The target is a MIP18 family-like domain-containing protein from unclassified Candidatus Omnitrophota.

Target sequence: MPTREEVIEAVKQVYDPEIPVNVYDLGLIYEINVQGQKVVLKMTLTSQGCPSARELPDMVRTRIAVLPNVQDVDVQLVWDPAWNPSMISPQGKQILKLEDEY

Starting minibinder sequence: SYFYSDEARYQWKKNRIKKMYKEKGLEKEFEKLLKKYTKKEEDKFLVLARLFLKFKLLEAKMNQ

Predicted structure:
Amino acid sequence: MPTREEVIEAVKQVYDPEIPVNVYDLGLIYEINVQGQKVVLKMTLTSQGCPSARELPDMVRTRIAVLPNVQDVDVQLVWDPAWNPSMISPQGKQILKLEDEY
Amino acid sequence: SYFYSDEARYQWKKNRIKKMYKEKGLEKEFEKLLKKYTKKEEDKFLVLARLFLKFKLLEAKMNQ
Repeated sequence: MPTREEVIEAVKQVYDPEIPVNVYDLGLIYEINVQGQKVVLKMTLTSQGCPSARELPDMVRTRIAVLPNVQDVDVQLVWDPAWNPSMISPQGKQILKLEDEY
Repeated sequence: SYFYSDEARYQWKKNRIKKMYKEKGLEKEFEKLLKKYTKKEEDKFLVLARLFLKFKLLEAKMNQ
């Protein structure tokens, strides 16, 4: 079965089209559950109105699906809680130069 | 557009973010922050990302 760390590293290869930070460090991943050879992941988007971001769940699914020992991937797009920039990781804030503001 | 240039892509993103601020009555804040972030950062797309993130924080406070 895949490790949680392997799933995180795969997800970190997916970048938001508007913000040059991977979706994990942006705080867009709400849950990662590894259930044998199945991965169930809950994620959100920075905005419902961004057309380019609507492809992100499929991009995440694809990156997880190519991991060894993964046979099924369920990526669920959720809106609760609503994302806000305070959810960006310390590393993401450093990349975006937000240390002085939030 | 079929022929993306950095300038065309930048203007499209900038105008979209500016519209978001304007719809909340924050157009003057947008112009102020654009100048502030541009002085501190040479990457114009990172400036836009910071403007978008600041808007989302302001919007969250307004919906409080």

All structures and binding outcomes here come from computation, not from experiment.

Trial 1 introduces T38S+R50K+L57K, and the calculation finds essentially no difference from the start. These mutations in the binder's second and third helices leave it, as before, without a reliably placed complex, so there are no contacts to compare. The starting design remains the running best.

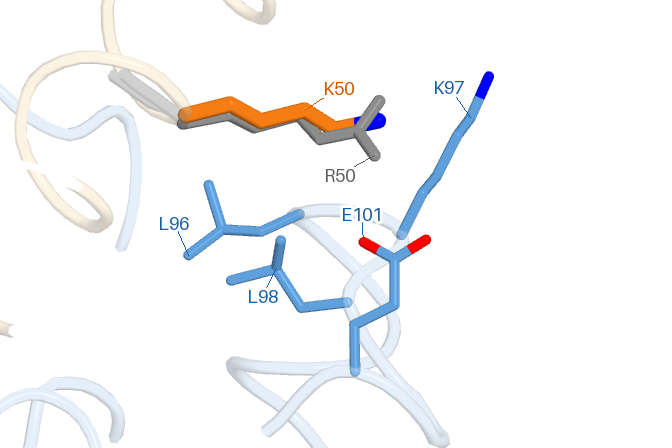
R50K near the target's Leu96, Lys97, Leu98 and Glu101, with the old side chain gray, the new one orange and target residues blue. These views use one predicted model apiece and draw its polar contacts as dashes; the text follows the consensus of the predictions, so the two can differ.

Trial 2 takes R50K alone, which the calculation strongly favors. A defined complex appears, with the binder's Lys50 lying against the target's Lys97 and hydrogen-bonding to its backbone. Lysine keeps arginine's charge, and its slimmer tip may fit this loop more easily. Evidently T38S, L57K or the pair masked the benefit in trial 1. This design becomes the running best.

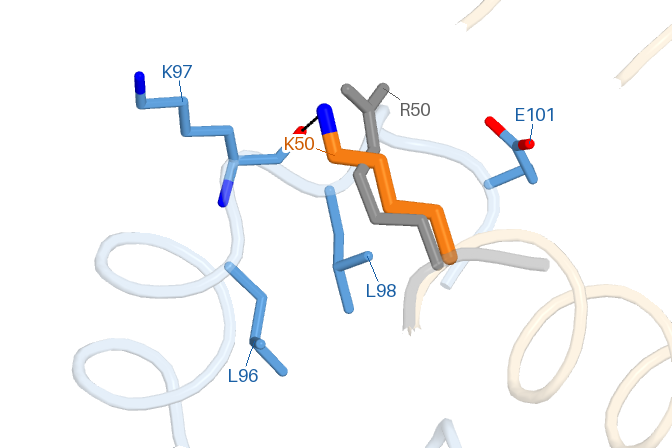
R50K beside the target's Leu96, Lys97, Leu98 and Glu101.

In trial 3, L46F+K50D+A60T is heavily disfavored. In the running best, the binder's third helix sets Leu46 against the target's Leu96, Lys50 against Lys97 and Ala60 lightly against Asn84. The variant has no dependable binding mode. Aspartate cannot donate lysine's hydrogen bond, a plausible cause, though the other mutations may contribute.

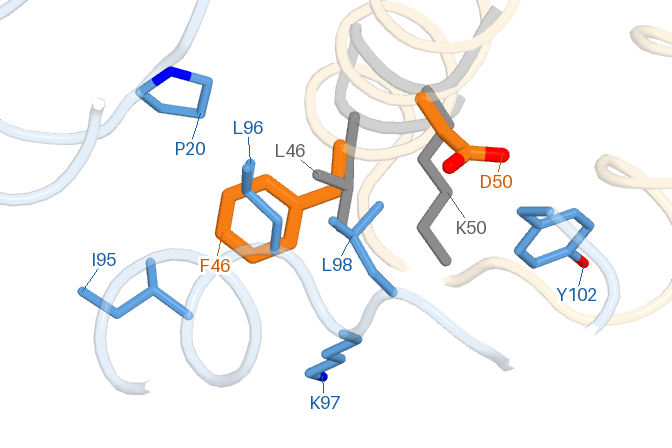
K50D and L46F among target residues including Leu96, Lys97 and Leu98.

Trial 4, K36H+K54L+A60V, also fares far worse in the calculation. The binder's Lys36 had formed a salt bridge with the target's Glu99, and Lys54 with Glu101. Mostly neutral histidine and nonpolar leucine are poor partners for these acids, which may be why the complex is no longer well defined. The effect of valine at 60 cannot be separated out.

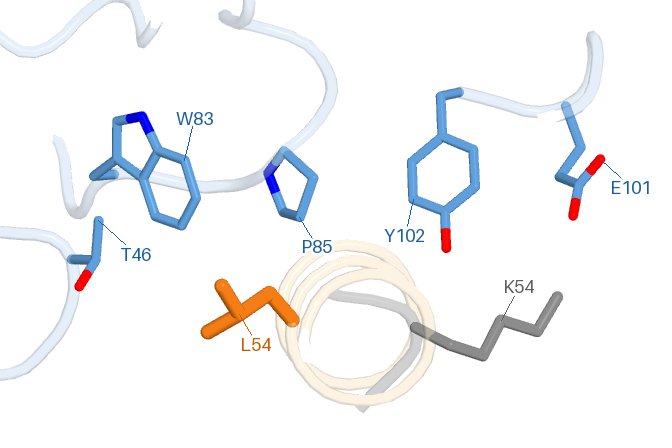
K54L laid onto the earlier design's pose, near the target's Trp83, Pro85, Glu101 and Tyr102.

Trial 5 combines K50I+K54T+L57R and is disfavored by a wide margin. The binder gives up the lysines that engaged the target's Lys97 and Glu101, and puts a charge where Leu57 rested on Pro85, Glu101 and Tyr102. Any of these changes could explain why no convincing arrangement remains.

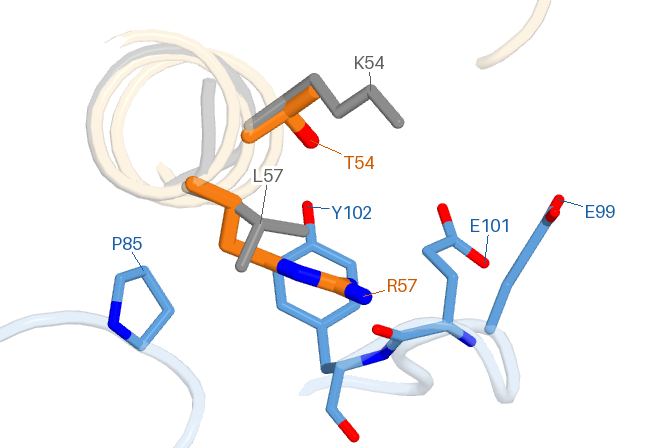
L57R and K54T laid onto the earlier design's pose, with the target's Pro85, Glu99, Glu101 and Tyr102.

Trial 6 tests K13Y, and the calculation goes sharply against it. Lys13, on the binder's first helix, had formed a salt bridge with the target's Glu18. With tyrosine there, the binder cannot be placed reliably. Since this is a lone mutation, it suggests that the charge pair helps hold the complex together.

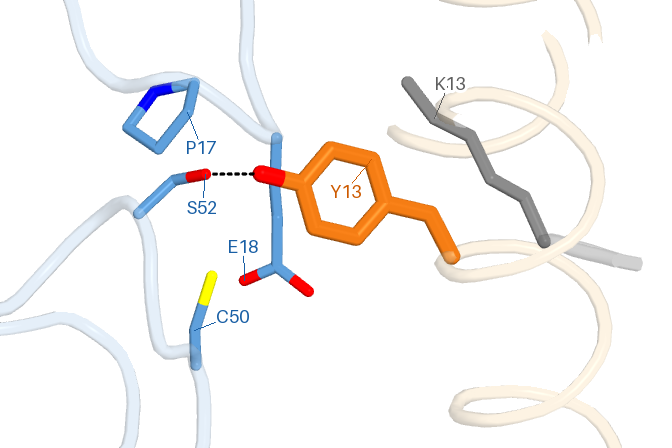
K13Y near the target's Pro17, Glu18, Cys50 and Ser52.

A60P, in trial 7, is strongly disfavored. The binder's Ala60 only grazed the target's Asn84, yet the predicted complex becomes uncertain. Proline lacks a backbone amide hydrogen and probably distorts the end of the third helix, which carries much of the interface.

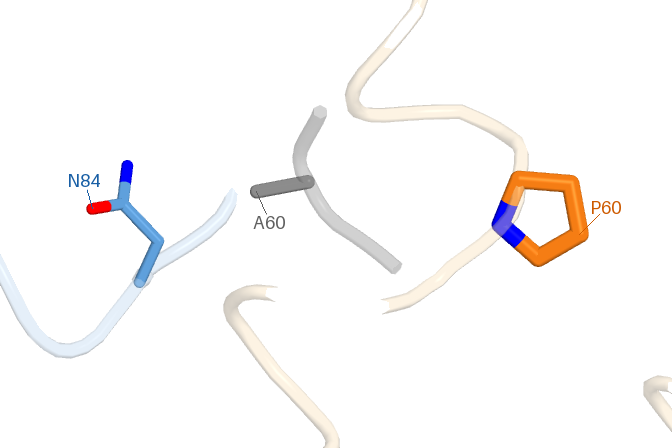
A60P laid onto the earlier design's pose beside the target's Asn84.

Trial 8 pairs L46F+K50H, which the calculation places far below the running best. No clear binding mode survives. Histidine may be too short to reach the target's Lys97 backbone, or phenylalanine too bulky against Leu96. As in trial 3, both positions change together, so the cause is unresolved.

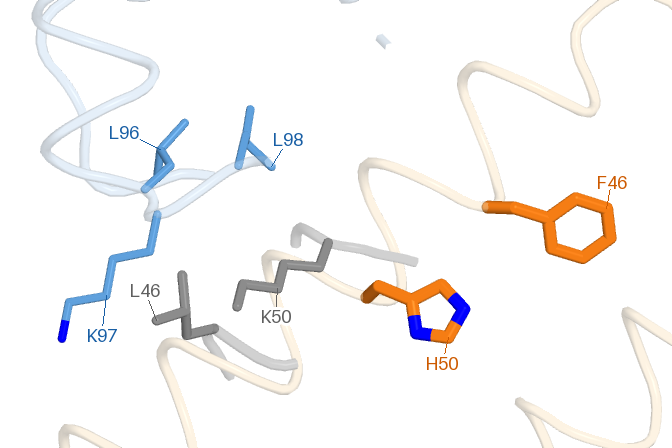
K50H and L46F beside the target's Leu96, Lys97 and Leu98.

Trial 9 brings W12Y+L58I, and the calculation favors it. Neither position touches the target consistently, before or after. Elsewhere, the binder's Lys40 gains a salt bridge with the target's Glu99, and Phe52 settles against Ser47. The effect seems indirect, perhaps a shift in how the helices sit, and cannot be assigned to either mutation. Both join the running best.

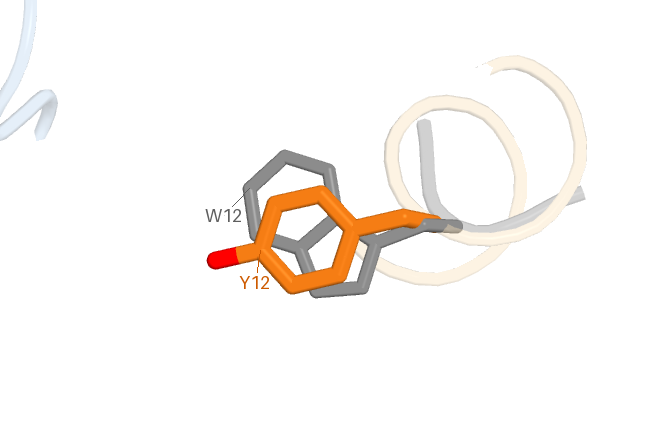
W12Y, with no target residue close enough to be drawn.

K56L in trial 10 is heavily disfavored. The binder's Lys56 had lain against the target's Trp83 and Pro85, and with leucine the complex loses definition. A ring-lined surface might seem to invite leucine, but lysine's long, unbranched chain may fit better, lying along the rings while its charge stays in water.

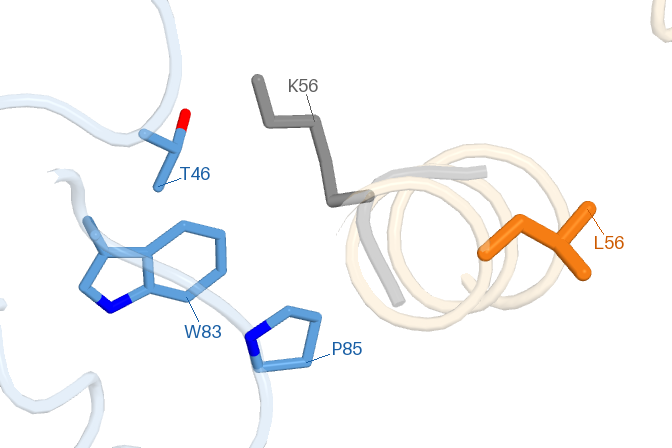
K56L laid onto the earlier design's pose, with the target's Thr46, Trp83 and Pro85.

Trial 11 makes K13F+I17T+K54E, which the calculation disfavors. The binder's Phe13 trades the Glu18 salt bridge for packing on the target's Pro17, Glu18 and Cys50, while Thr17 brushes Glu18. Glu54 loses the pairing with the target's Glu101 and only skims Tyr102. The binder's Tyr2, Arg9 and Arg16 find new contacts, but Lys36 and Lys40 release the target's Glu99. The gains apparently do not repay the lost charge pairs.

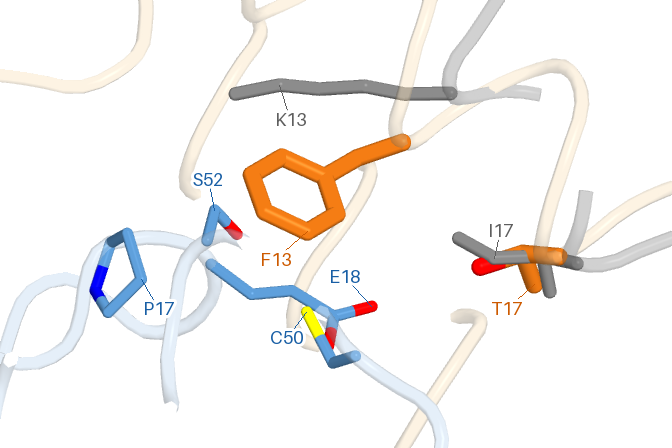
K13F and I17T near the target's Pro17, Glu18, Cys50 and Ser52.

In trial 12, the conservative L57M is disfavored as well. Methionine still meets the target's Pro85 and Tyr102, but touches Ser86 in place of Glu101. The binder also loses the salt bridges from Lys13 and Lys36, and the contact of Leu53 with Tyr102. Leucine's compact shape may set the register of the wider interface.

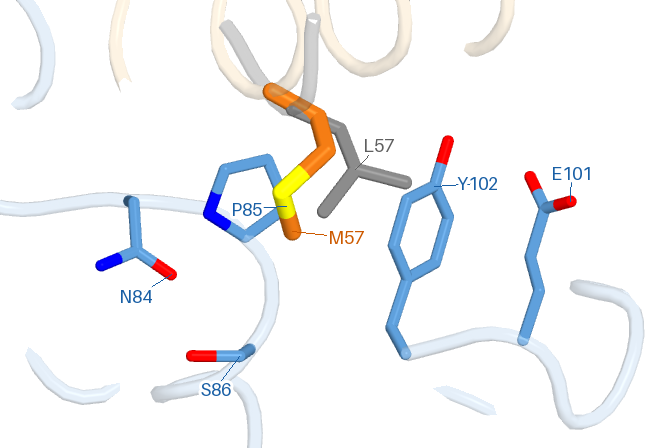
L57M among the target's Asn84, Pro85, Ser86, Glu101 and Tyr102.

For trial 13, K13F+A49V+A60E, the calculation is strongly unfavorable. The binder's Val49 reaches the target's Ile19, where alanine had only brushed Glu18 and Pro20, and Glu60 keeps the contact with Asn84. However, Phe13 merely leans on Glu18, and the salt bridges to the target's Glu99 disappear. Weaker charge pairing is a likely cause.

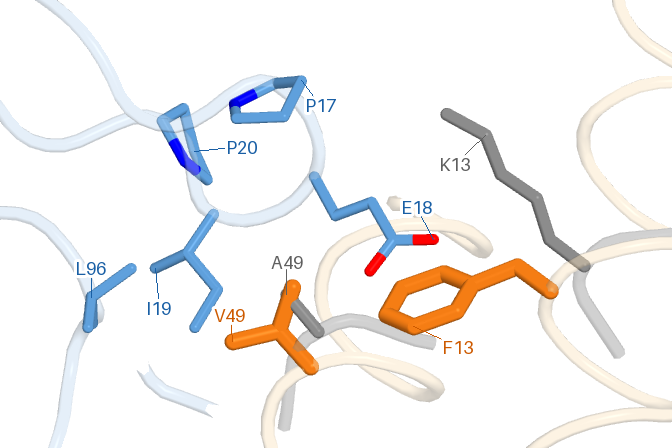
A49V and K13F with the target's Pro17, Glu18, Ile19, Pro20 and Leu96.

Trial 14 applies L46M+K50E+K56I and is disfavored by a large margin. These binder positions had rested on the target's Leu96, on Lys97, and on Trp83 and Pro85, respectively; now the binder has no trustworthy placement. The result fits the earlier losses on replacing Lys50 or Lys56, without isolating either.

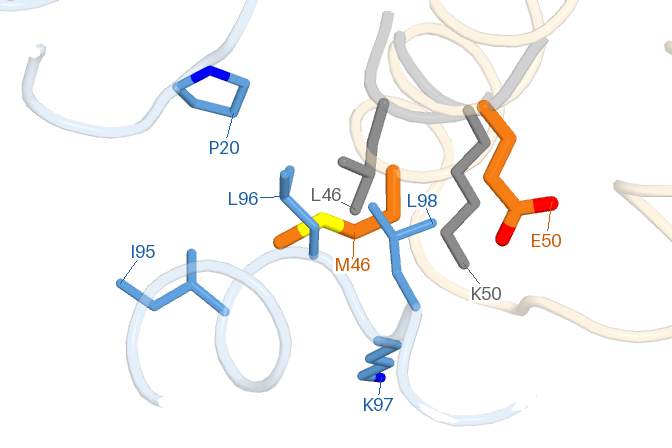
K50E and L46M near target residues including Leu96, Lys97 and Leu98.

With K13F+A60E, trial 15 again falls far behind in the calculation. The binder's Phe13 touches the target's Glu18 without a salt bridge, and Glu60 scarcely reaches Asn84. Contacts from the binder's Lys36, Lys50 and Phe52 also lapse. This pair is thus enough for a large loss, so the outcome of trial 13 need not be blamed on A49V.

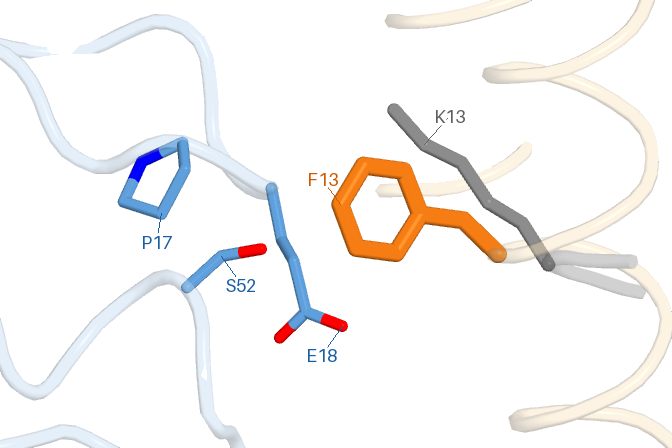
K13F beside the target's Pro17, Glu18 and Ser52.

Trial 16, K19R+F45Y+A49V, is favored by the calculation. Binder positions 19 and 45 make no lasting target contact in either form. Val49 replaces alanine's glancing contacts with packing on the target's Ile19, which the binder's Leu53 now leaves. A slightly larger nonpolar group plausibly suits this spot, though valine's share of the gain is not isolated. All these mutations enter the running best.

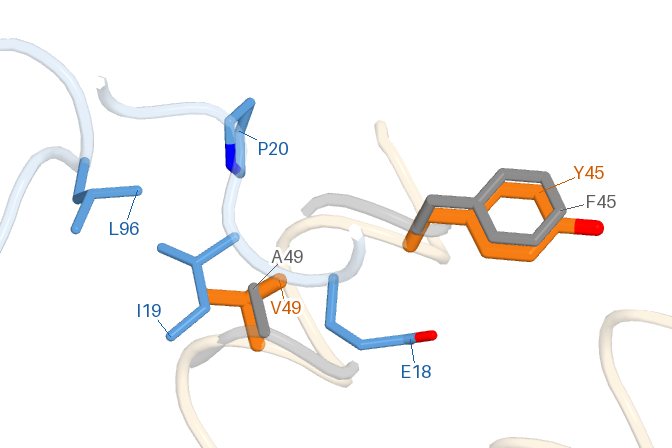
A49V and F45Y with the target's Glu18, Ile19, Pro20 and Leu96.

The calculation strongly disfavors trial 17, K13N+V49M+F52L. Asparagine removes the charge facing the target's Glu18, methionine lengthens the side chain at Ile19, and leucine replaces the ring that covered Ile19 and Thr46. With these neighboring contacts all altered, no well-defined complex remains.

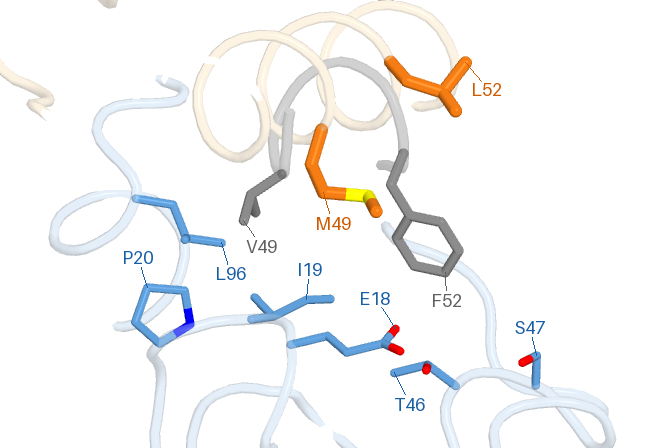
V49M and F52L near target residues including Ile19, Thr46 and Ser47.

Trial 18 introduces K18L+A60E, which is disfavored. Binder position 18 stays clear of the target, while Glu60 adds a hydrogen bond to the target's Asn84. The binder's Tyr37 also gains a hydrogen bond to Tyr102, and Leu46 touches Lys97. These added contacts do not explain the decline.

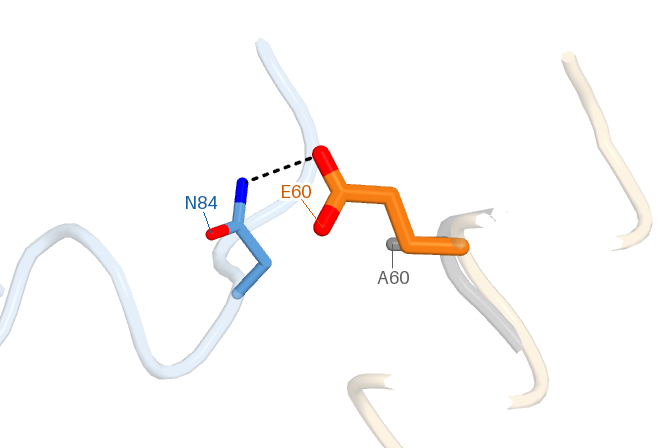
A60E beside the target's Asn84.

The best design overall is that of trial 16, W12Y+K19R+F45Y+A49V+R50K+L58I relative to the start. The calculation favors it far above the starting design and predicts its interface with confidence.

Final sequence: SYFYSDEARYQYKKNRIKRMYKEKGLEKEFEKLLKKYTKKEEDKYLVLVKLFLKFKLIEAKMNQ

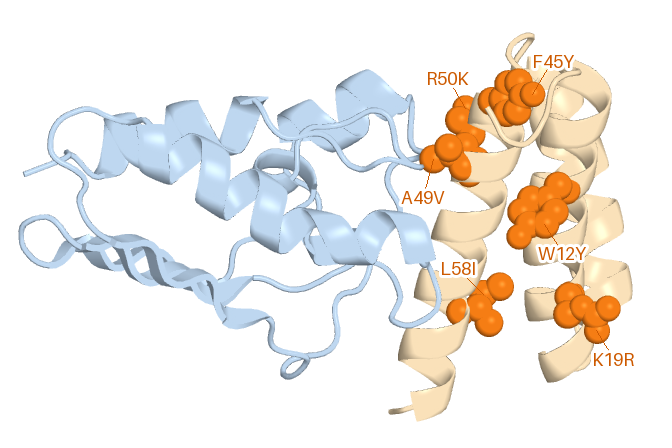
The final complex, with the target pale blue, the binder pale orange and side chains that differ from the start as orange spheres.

Against this target, the predictions favor a helix that lays nonpolar side chains across a largely loop-built surface. The binder's Leu46 meets the target's Leu96, Val49 meets Ile19, and Phe52 covers Ile19 and Thr46. Leu53 sits among Pro85, Ile88, Leu98 and Tyr102, with Leu57 on Pro85 and Tyr102. Shape appears to matter, since even methionine at 57 is disfavored. Small, helix-friendly Ala60 suffices beside Asn84.

Around this core, the predictions favor complementary charges: the binder's Lys13 and Arg16 for the target's Glu18, Lys36 for Glu99, Lys54 for Glu101, and Glu41 for Lys97. Lysine is also preferred at binder position 50, for the Lys97 backbone, and at 56, along Trp83 and Pro85.

The clearest things to avoid, each tested alone, are arginine at 50, tyrosine at 13, leucine at 56 and proline at 60. Every variant that removes the positive charge at 13, 50 or 54, or replaces Ala60, is also disfavored, although most carry other mutations. Extra contacts alone do not ensure better predicted binding, especially when they come at the expense of salt bridges.